Designing a minibinder for a Parabacteroides ATP-binding protein

How can a binder cover oily side chains without stranding the charged groups beside them? This site on an ATP-binding protein from Parabacteroides poses that problem, with leucines and glutamates side by side on its helices.

Target sequence: MINTLHIKNELEQLTRLYEFLDLHTSAYGLEEQLTMQIKLALEEVVTNVILYAYPNKKDQDIRIDMNYGNKQLTIVITDKGTPFNPLEMKEPDITLPPEERPIGGLGIYLVKQLMTEVTYSRSSGKNILTMTKDIH

Starting binder, 82 residues: NDDFDGLTPDERRILTDFYGNKAVLYFSVALGIEDNRLFLVLALQFFQLARILRKLAPDNEDTMEKVRVHQARVDAEHRRRQ

The predicted pose of the binder on its target:
């Protein structure tokens, strides 16, 4: 099974991401609820890369690698865009009523709640974001 | 509506699908989480965005034409009364 997906920095490419995730999580035997949590986290991260890593550039590559072993799912998102760490985005004030918060910025907060670990590094002109999820 | 002005029909379709899919996804996750209030509120907000985007282009164009026709009638009636 191919463990790498390449998509362009366009929102329409998210359909390809969903198909790739569904194929892999089904092959791993993951429960539907867990698959939905992973899908939400991956969509939020990849959408941020689509929107912000390549300002004013089209047809840019985003690489997604998936690996599963020892009951841990690992997803690595790689781009060659400008330096951008979505984990440094200002966290929303969750004590405010949701209707008083801007819609933006909440996705990454939720990614951190759904995934076991999320880390970012910048190396050799690449943004590398790694997410892990422990499967029990 | 100012946030959505200037979108092409393709851009509106893409954003409609994007927010619609997000709404379903957030709702689906919320069903399996005990502390799910934020997920549900966001699902509703994404659904409302998708609904607005789906309606804006046809309604806006029809509305502007209706406004133009009405204004022309008012102008004609105003001239007649003078």

Every structure here, and every gain, loss or tie, is computed rather than measured. Swaps are always in the binder, and each design builds on the best design so far.

1. Problem: Val69, on the third helix, has no steady contact with the target. Does isoleucine in place of Val69 gain or lose affinity? Solution: Neither, by prediction. Isoleucine makes no lasting contact either, which probably explains the tie. The starting design stays.

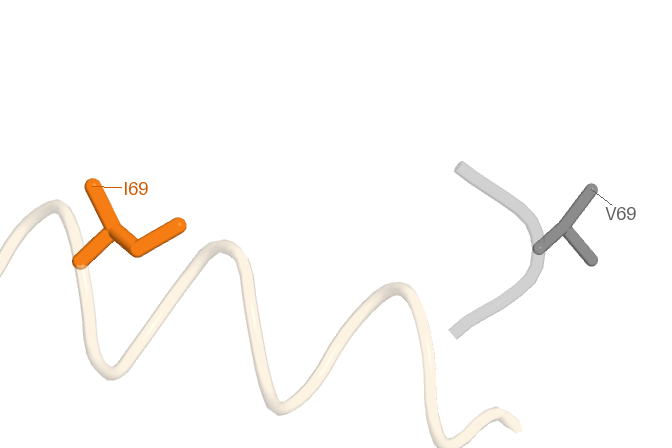
Isoleucine in place of Val69, old side chain gray and new orange, with no target residue (blue in other close-ups) near enough to draw. Dashes in these pictures mark polar contacts in a single prediction; only those that persist from model to model count as bonds in the text.

2. Problem: Leu25 rests on target Met36, Lys39 and Leu40, Leu38 meets target Tyr109 and Leu110, and Leu49 grazes target Ile103. Do alanines in place of Leu25 and Leu49, with glutamate in place of Leu38, make a better binder? Solution: No, a poorer one is predicted, and the leucines stay. The binder shifts, with Ala25 only brushing the target, Glu38 meeting target Gln113 and Ala49 lacking a steady partner. Lost nonpolar surface is a plausible cause.

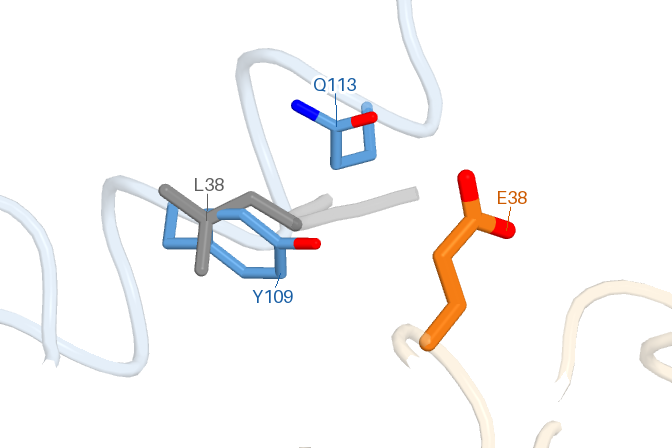
Glutamate in place of Leu38, with target Tyr109 and Gln113.

3. Problem: Lys22 forms salt bridges with target Glu43 and Glu44, Val29 lies against target Met36, Gln37 and Leu40, and Gln45 skims target Pro98, Glu99 and Ile103. Is arginine in place of Lys22, with isoleucines in place of Val29 and Gln45, likely to hurt? Solution: Yes, predicted binding suffers greatly, and the swaps are dropped. No reliable bound structure emerges, so contacts cannot show which is responsible.

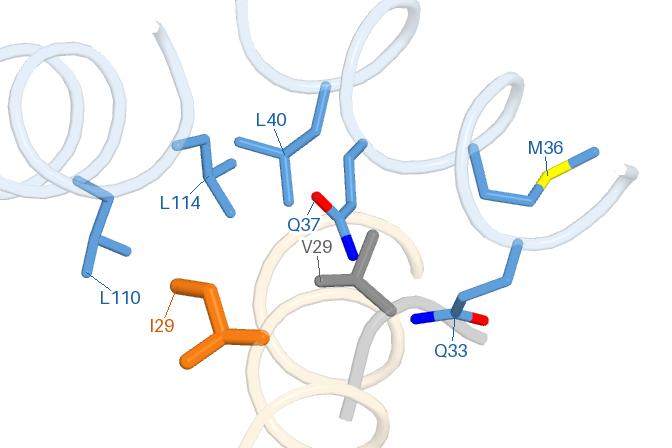
Isoleucine in place of Val29, with target residues including Met36, Gln37 and Leu40.

4. Problem: Leu42, on the second helix, touches target Leu106. Does isoleucine in place of Leu42 favor or disfavor complex formation? Solution: Formation is computed to be disfavored, so leucine stays. Isoleucine touches the same partner, leaving the loss unexplained, though branching nearer the backbone may fit less well.

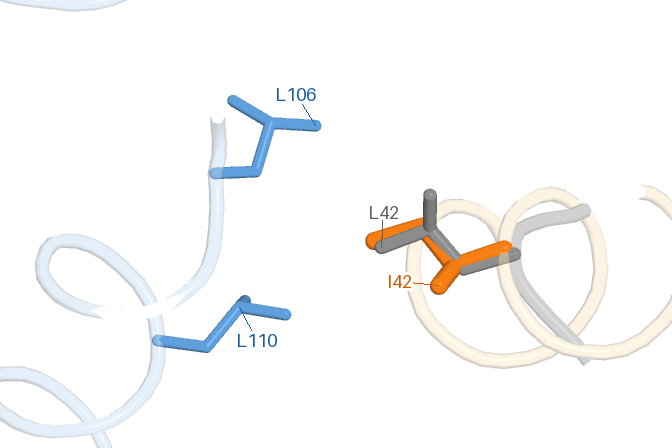
Isoleucine in place of Leu42, with target Leu106 and Leu110.

5. Problem: Suppose the budget covers only improved binders. Does phenylalanine in place of Leu42, the neighbor of target Leu106, qualify? Solution: It qualifies, with a large predicted gain, and becomes the best design so far. The binder repositions, setting Phe42 against target Leu40, Leu110 and Leu114, while binder Leu25 gains target Tyr18 and Glu43. The larger ring probably spans a leucine cluster that the smaller side chains cannot fill.

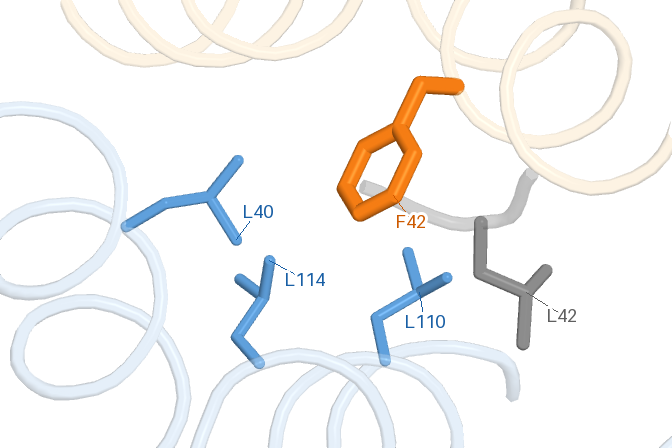
Phenylalanine in place of Leu42, with target Leu40, Leu110 and Leu114.

6. Problem: Leu25 now touches target Tyr18, Lys39, Leu40 and Glu43, Leu38 meets target Gln113, and Phe42 covers the leucine cluster. Do phenylalanine in place of Leu25, arginine in place of Leu38 and tyrosine in place of Phe42 strengthen binding? Solution: No, modelled binding is far weaker, and none is kept. The binder's placement becomes uncertain. Crowding or a buried hydroxyl could contribute, but the swaps cannot be separated.

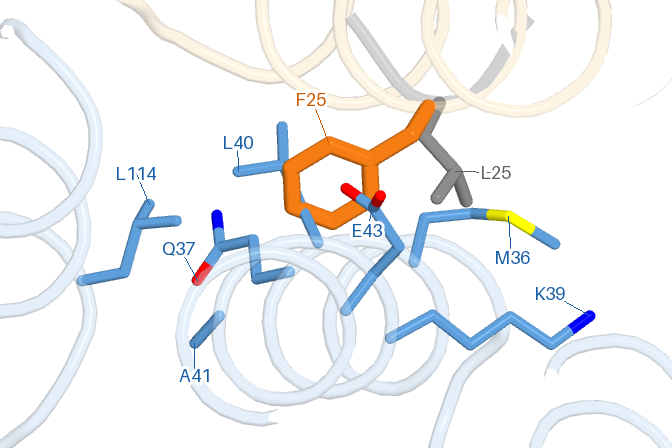
Phenylalanine in place of Leu25, with target residues including Lys39, Leu40 and Glu43.

7. Problem: Gln45, on the second helix, now leans on target Leu106. Does tyrosine in place of Gln45 gain or lose affinity? Solution: It loses predicted affinity, so glutamine stays. Tyrosine keeps target Leu106 and adds Ile103, so the contacts do not explain the loss.

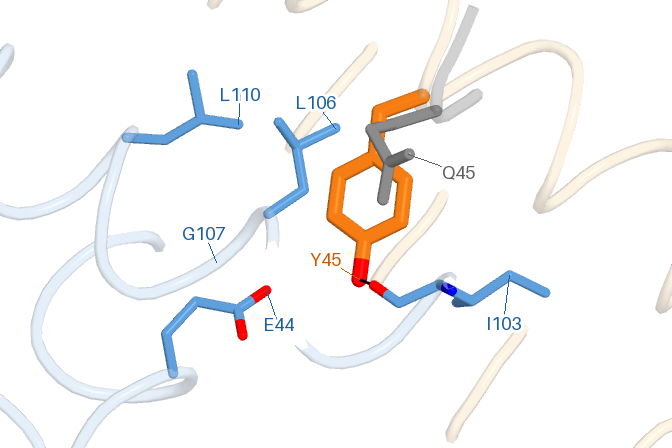
Tyrosine in place of Gln45, with target residues including Ile103 and Leu106.

8. Problem: Asp10 has no steady partner, loop residue Ile33 grazes target Gln33, Gln37 and Leu114, and Phe42 sits on the cluster. Do glutamate in place of Asp10, methionine in place of Ile33 and leucine in place of Phe42 make a better binder? Solution: No, the design is predicted to be far poorer and is set aside. The binder shifts, Leu42 returns to target Leu106, Glu10 approaches target Glu12, and Met33 remains marginal. Both the missing ring and like-charge repulsion may matter.

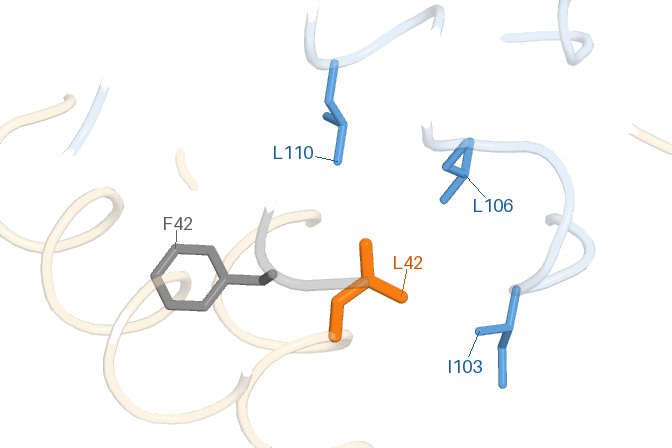
Leucine in place of Phe42, with target Ile103, Leu106 and Leu110.

9. Problem: Leu44, on the second helix, touches target Pro98. Is isoleucine in place of Leu44 likely to hurt? Solution: No, the interaction is expected to stay about the same. Isoleucine keeps that contact, apparently as an equivalent nonpolar partner. The swap is not carried forward.

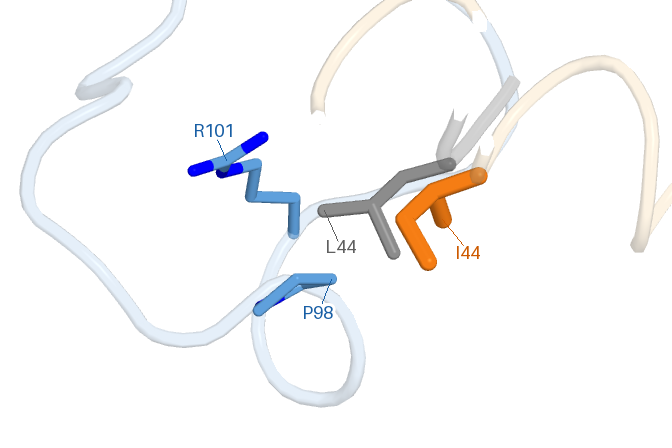
Isoleucine in place of Leu44, with target Pro98 and Arg101.

10. Problem: Val41 touches target Ile94, Leu44 touches target Pro98, and Val69 lies off the interface. Do leucine in place of Val41, aspartate in place of Leu44 and isoleucine in place of Val69 favor or disfavor the complex? Solution: They favor it in the prediction, giving a new best design so far. Leu41 reaches target Leu110 as well as Ile94, Asp44 keeps target Pro98, and Ile69 still lacks a partner. Leucine's longer reach may help, but this design isolates no single swap.

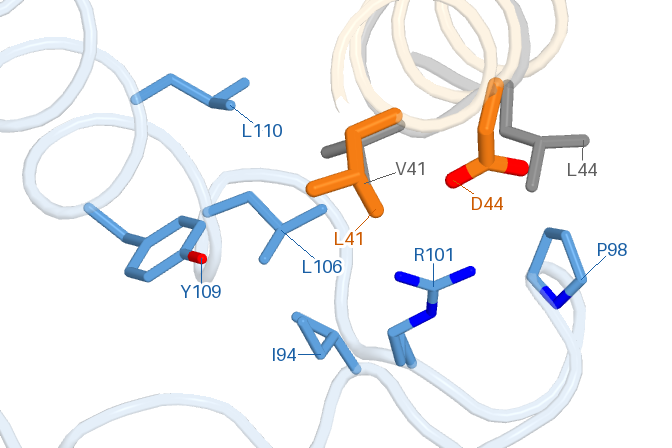
Leucine in place of Val41 and aspartate in place of Leu44, with target residues including Ile94, Pro98 and Leu110.

11. Problem: Ile14 meets target Glu12, Asn21 meets target Tyr18, and Phe42 covers the cluster. Do phenylalanine in place of Ile14 and isoleucines in place of Asn21 and Phe42 qualify as an improvement? Solution: They do not; predicted binding falls steeply, and all are dropped. There is no dependable structure to inspect, although removing the ring at position 42 is a reasonable suspect.

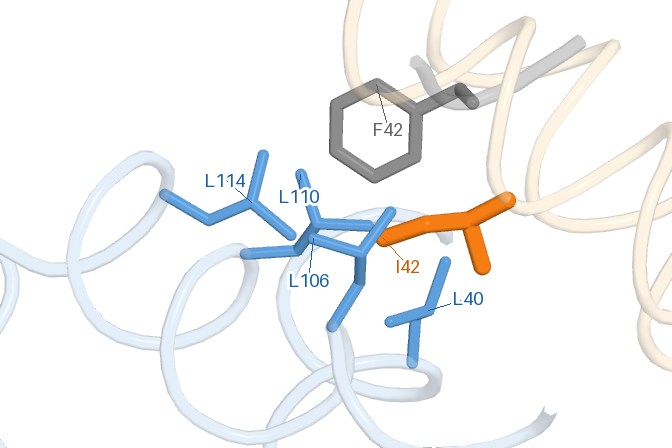
Isoleucine in place of Phe42, with target Leu40, Leu106, Leu110 and Leu114.

12. Problem: Asp44 rests against target Pro98. Does leucine in place of Asp44 strengthen binding? Solution: No, computed binding is far weaker, so aspartate stays. Leu44 has no steady contact, the binder moves, and its Arg13 loses a salt bridge to target Glu12. Aspartate may help set the binder's orientation. Leucine served here before Leu41 and Ile69 arrived, so the preference seems to depend on context.

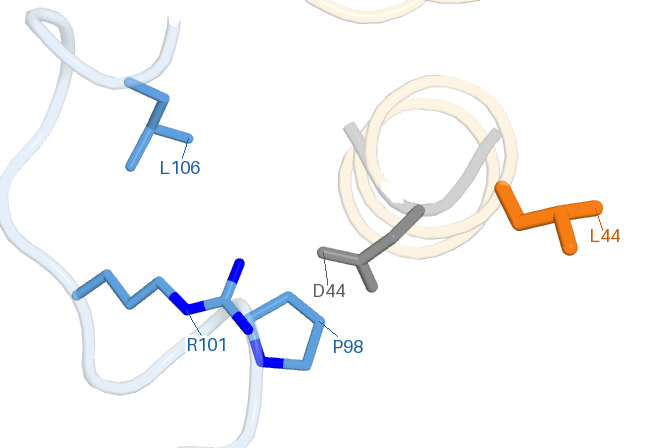
Leucine in place of Asp44, with target Pro98, Arg101 and Leu106.

13. Problem: Phe18, on the first helix, nestles against target Leu11, Leu14 and Thr47. Does glutamate in place of Phe18 gain or lose affinity? Solution: It loses predicted affinity and is not kept. Of those partners, glutamate retains only Leu11, and it sits near target Glu43, probably trading nonpolar packing for repulsion.

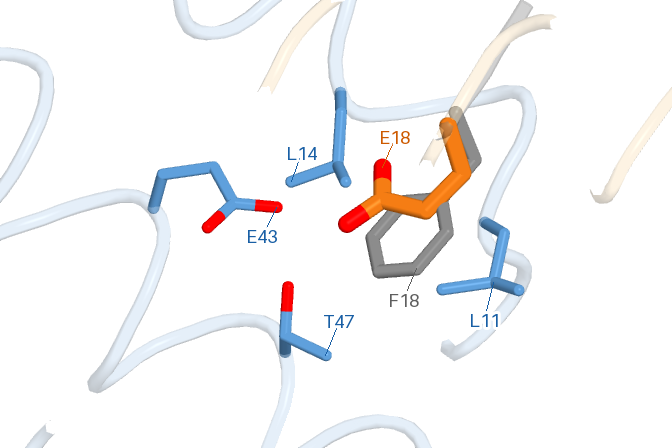
Glutamate in place of Phe18, with target Leu11, Leu14, Glu43 and Thr47.

14. Problem: Arg37 hydrogen-bonds to target Tyr109, Leu38 touches target Gln113, and Phe42 spans the cluster. Do valine in place of Arg37, phenylalanine in place of Leu38 and glutamine in place of Phe42 make a better binder? Solution: No, a far poorer one is predicted, and the swaps are discarded. Val37 loses contact, Gln42 keeps only target Leu110, and Phe38 meets target Leu110, Gln113 and Leu114. The new ring apparently cannot offset the other losses.

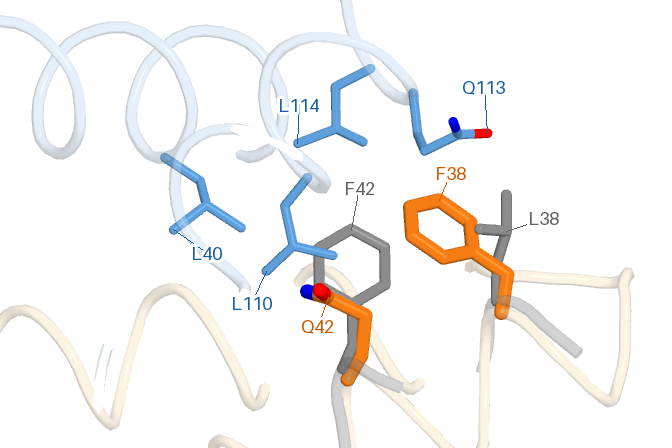
Glutamine in place of Phe42 and phenylalanine in place of Leu38, with target Leu40, Leu110, Gln113 and Leu114.

15. Problem: Tyr26, on the first helix, lies against target Leu40, Glu44 and Leu110 and hydrogen-bonds to that glutamate. Is arginine in place of Tyr26 likely to hurt? Solution: Yes, the predicted damage is large, so tyrosine stays. The binder can no longer be placed with confidence. Arginine offers a complementary charge but probably cannot reproduce the fit of ring and hydroxyl together.

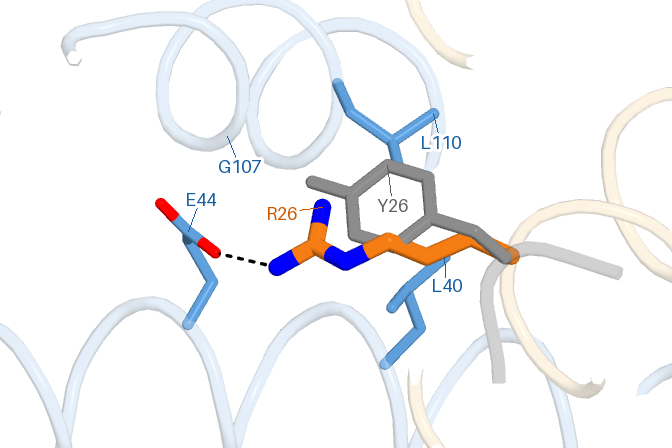
Arginine in place of Tyr26, with target Leu40, Glu44, Gly107 and Leu110.

16. Problem: Arg13 pairs with target Glu12, Tyr26 meets target Leu40, Glu44 and Leu110, and Leu41 touches target Ile94 and Leu110. Do glutamine in place of Arg13, lysine in place of Tyr26 and tyrosine in place of Leu41 favor or disfavor the complex? Solution: They are computed to disfavor it strongly and are dropped. No trustworthy arrangement emerges. Losing Tyr26 may be enough, though the other swaps could contribute.

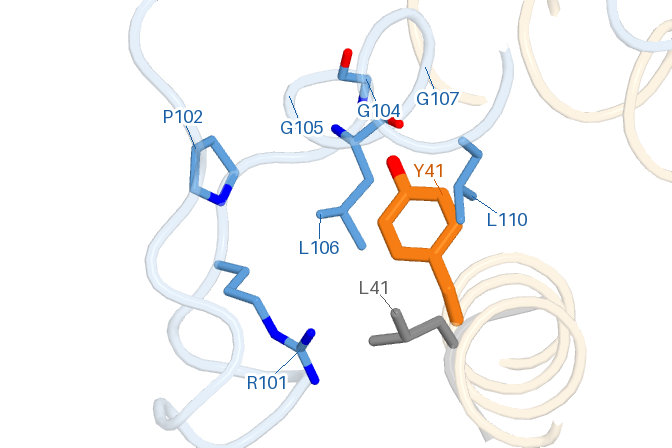
Tyrosine in place of Leu41, with target residues including Arg101, Leu106 and Leu110.

The overall best is design 10, which carries Leu41, Phe42, Asp44 and Ile69. It has a confidently modelled interface and is predicted to bind far better than the start.

Final sequence: NDDFDGLTPDERRILTDFYGNKAVLYFSVALGIEDNRLFLLFADQFFQLARILRKLAPDNEDTMEKVRIHQARVDAEHRRRQ

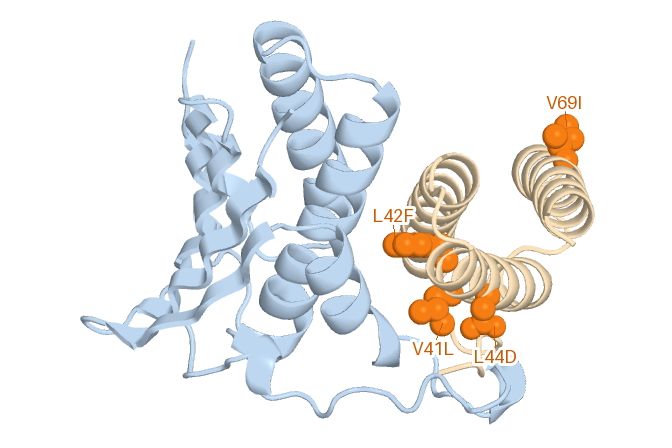
The final complex, target pale blue and binder pale orange, with side chains that differ from the start as orange spheres.

The predictions favor a binder that presents three aromatic side chains from two helices. Phe42 covers target Leu40, Leu110 and Leu114, Phe18 covers target Leu11 and Leu14, and Tyr26 combines packing with a hydrogen bond to target Glu44. In the final setting, they also favor aspartate over leucine at binder position 44. Binder Leu25 and Leu41 add nonpolar contact, while Arg13 and Lys22 pair with target glutamates, though none of these four is tested alone. The predictions argue against charged replacements for the rings at binder positions 18 and 26, smaller aliphatic side chains at 42, tyrosine at 45, and stripping several interface leucines at once.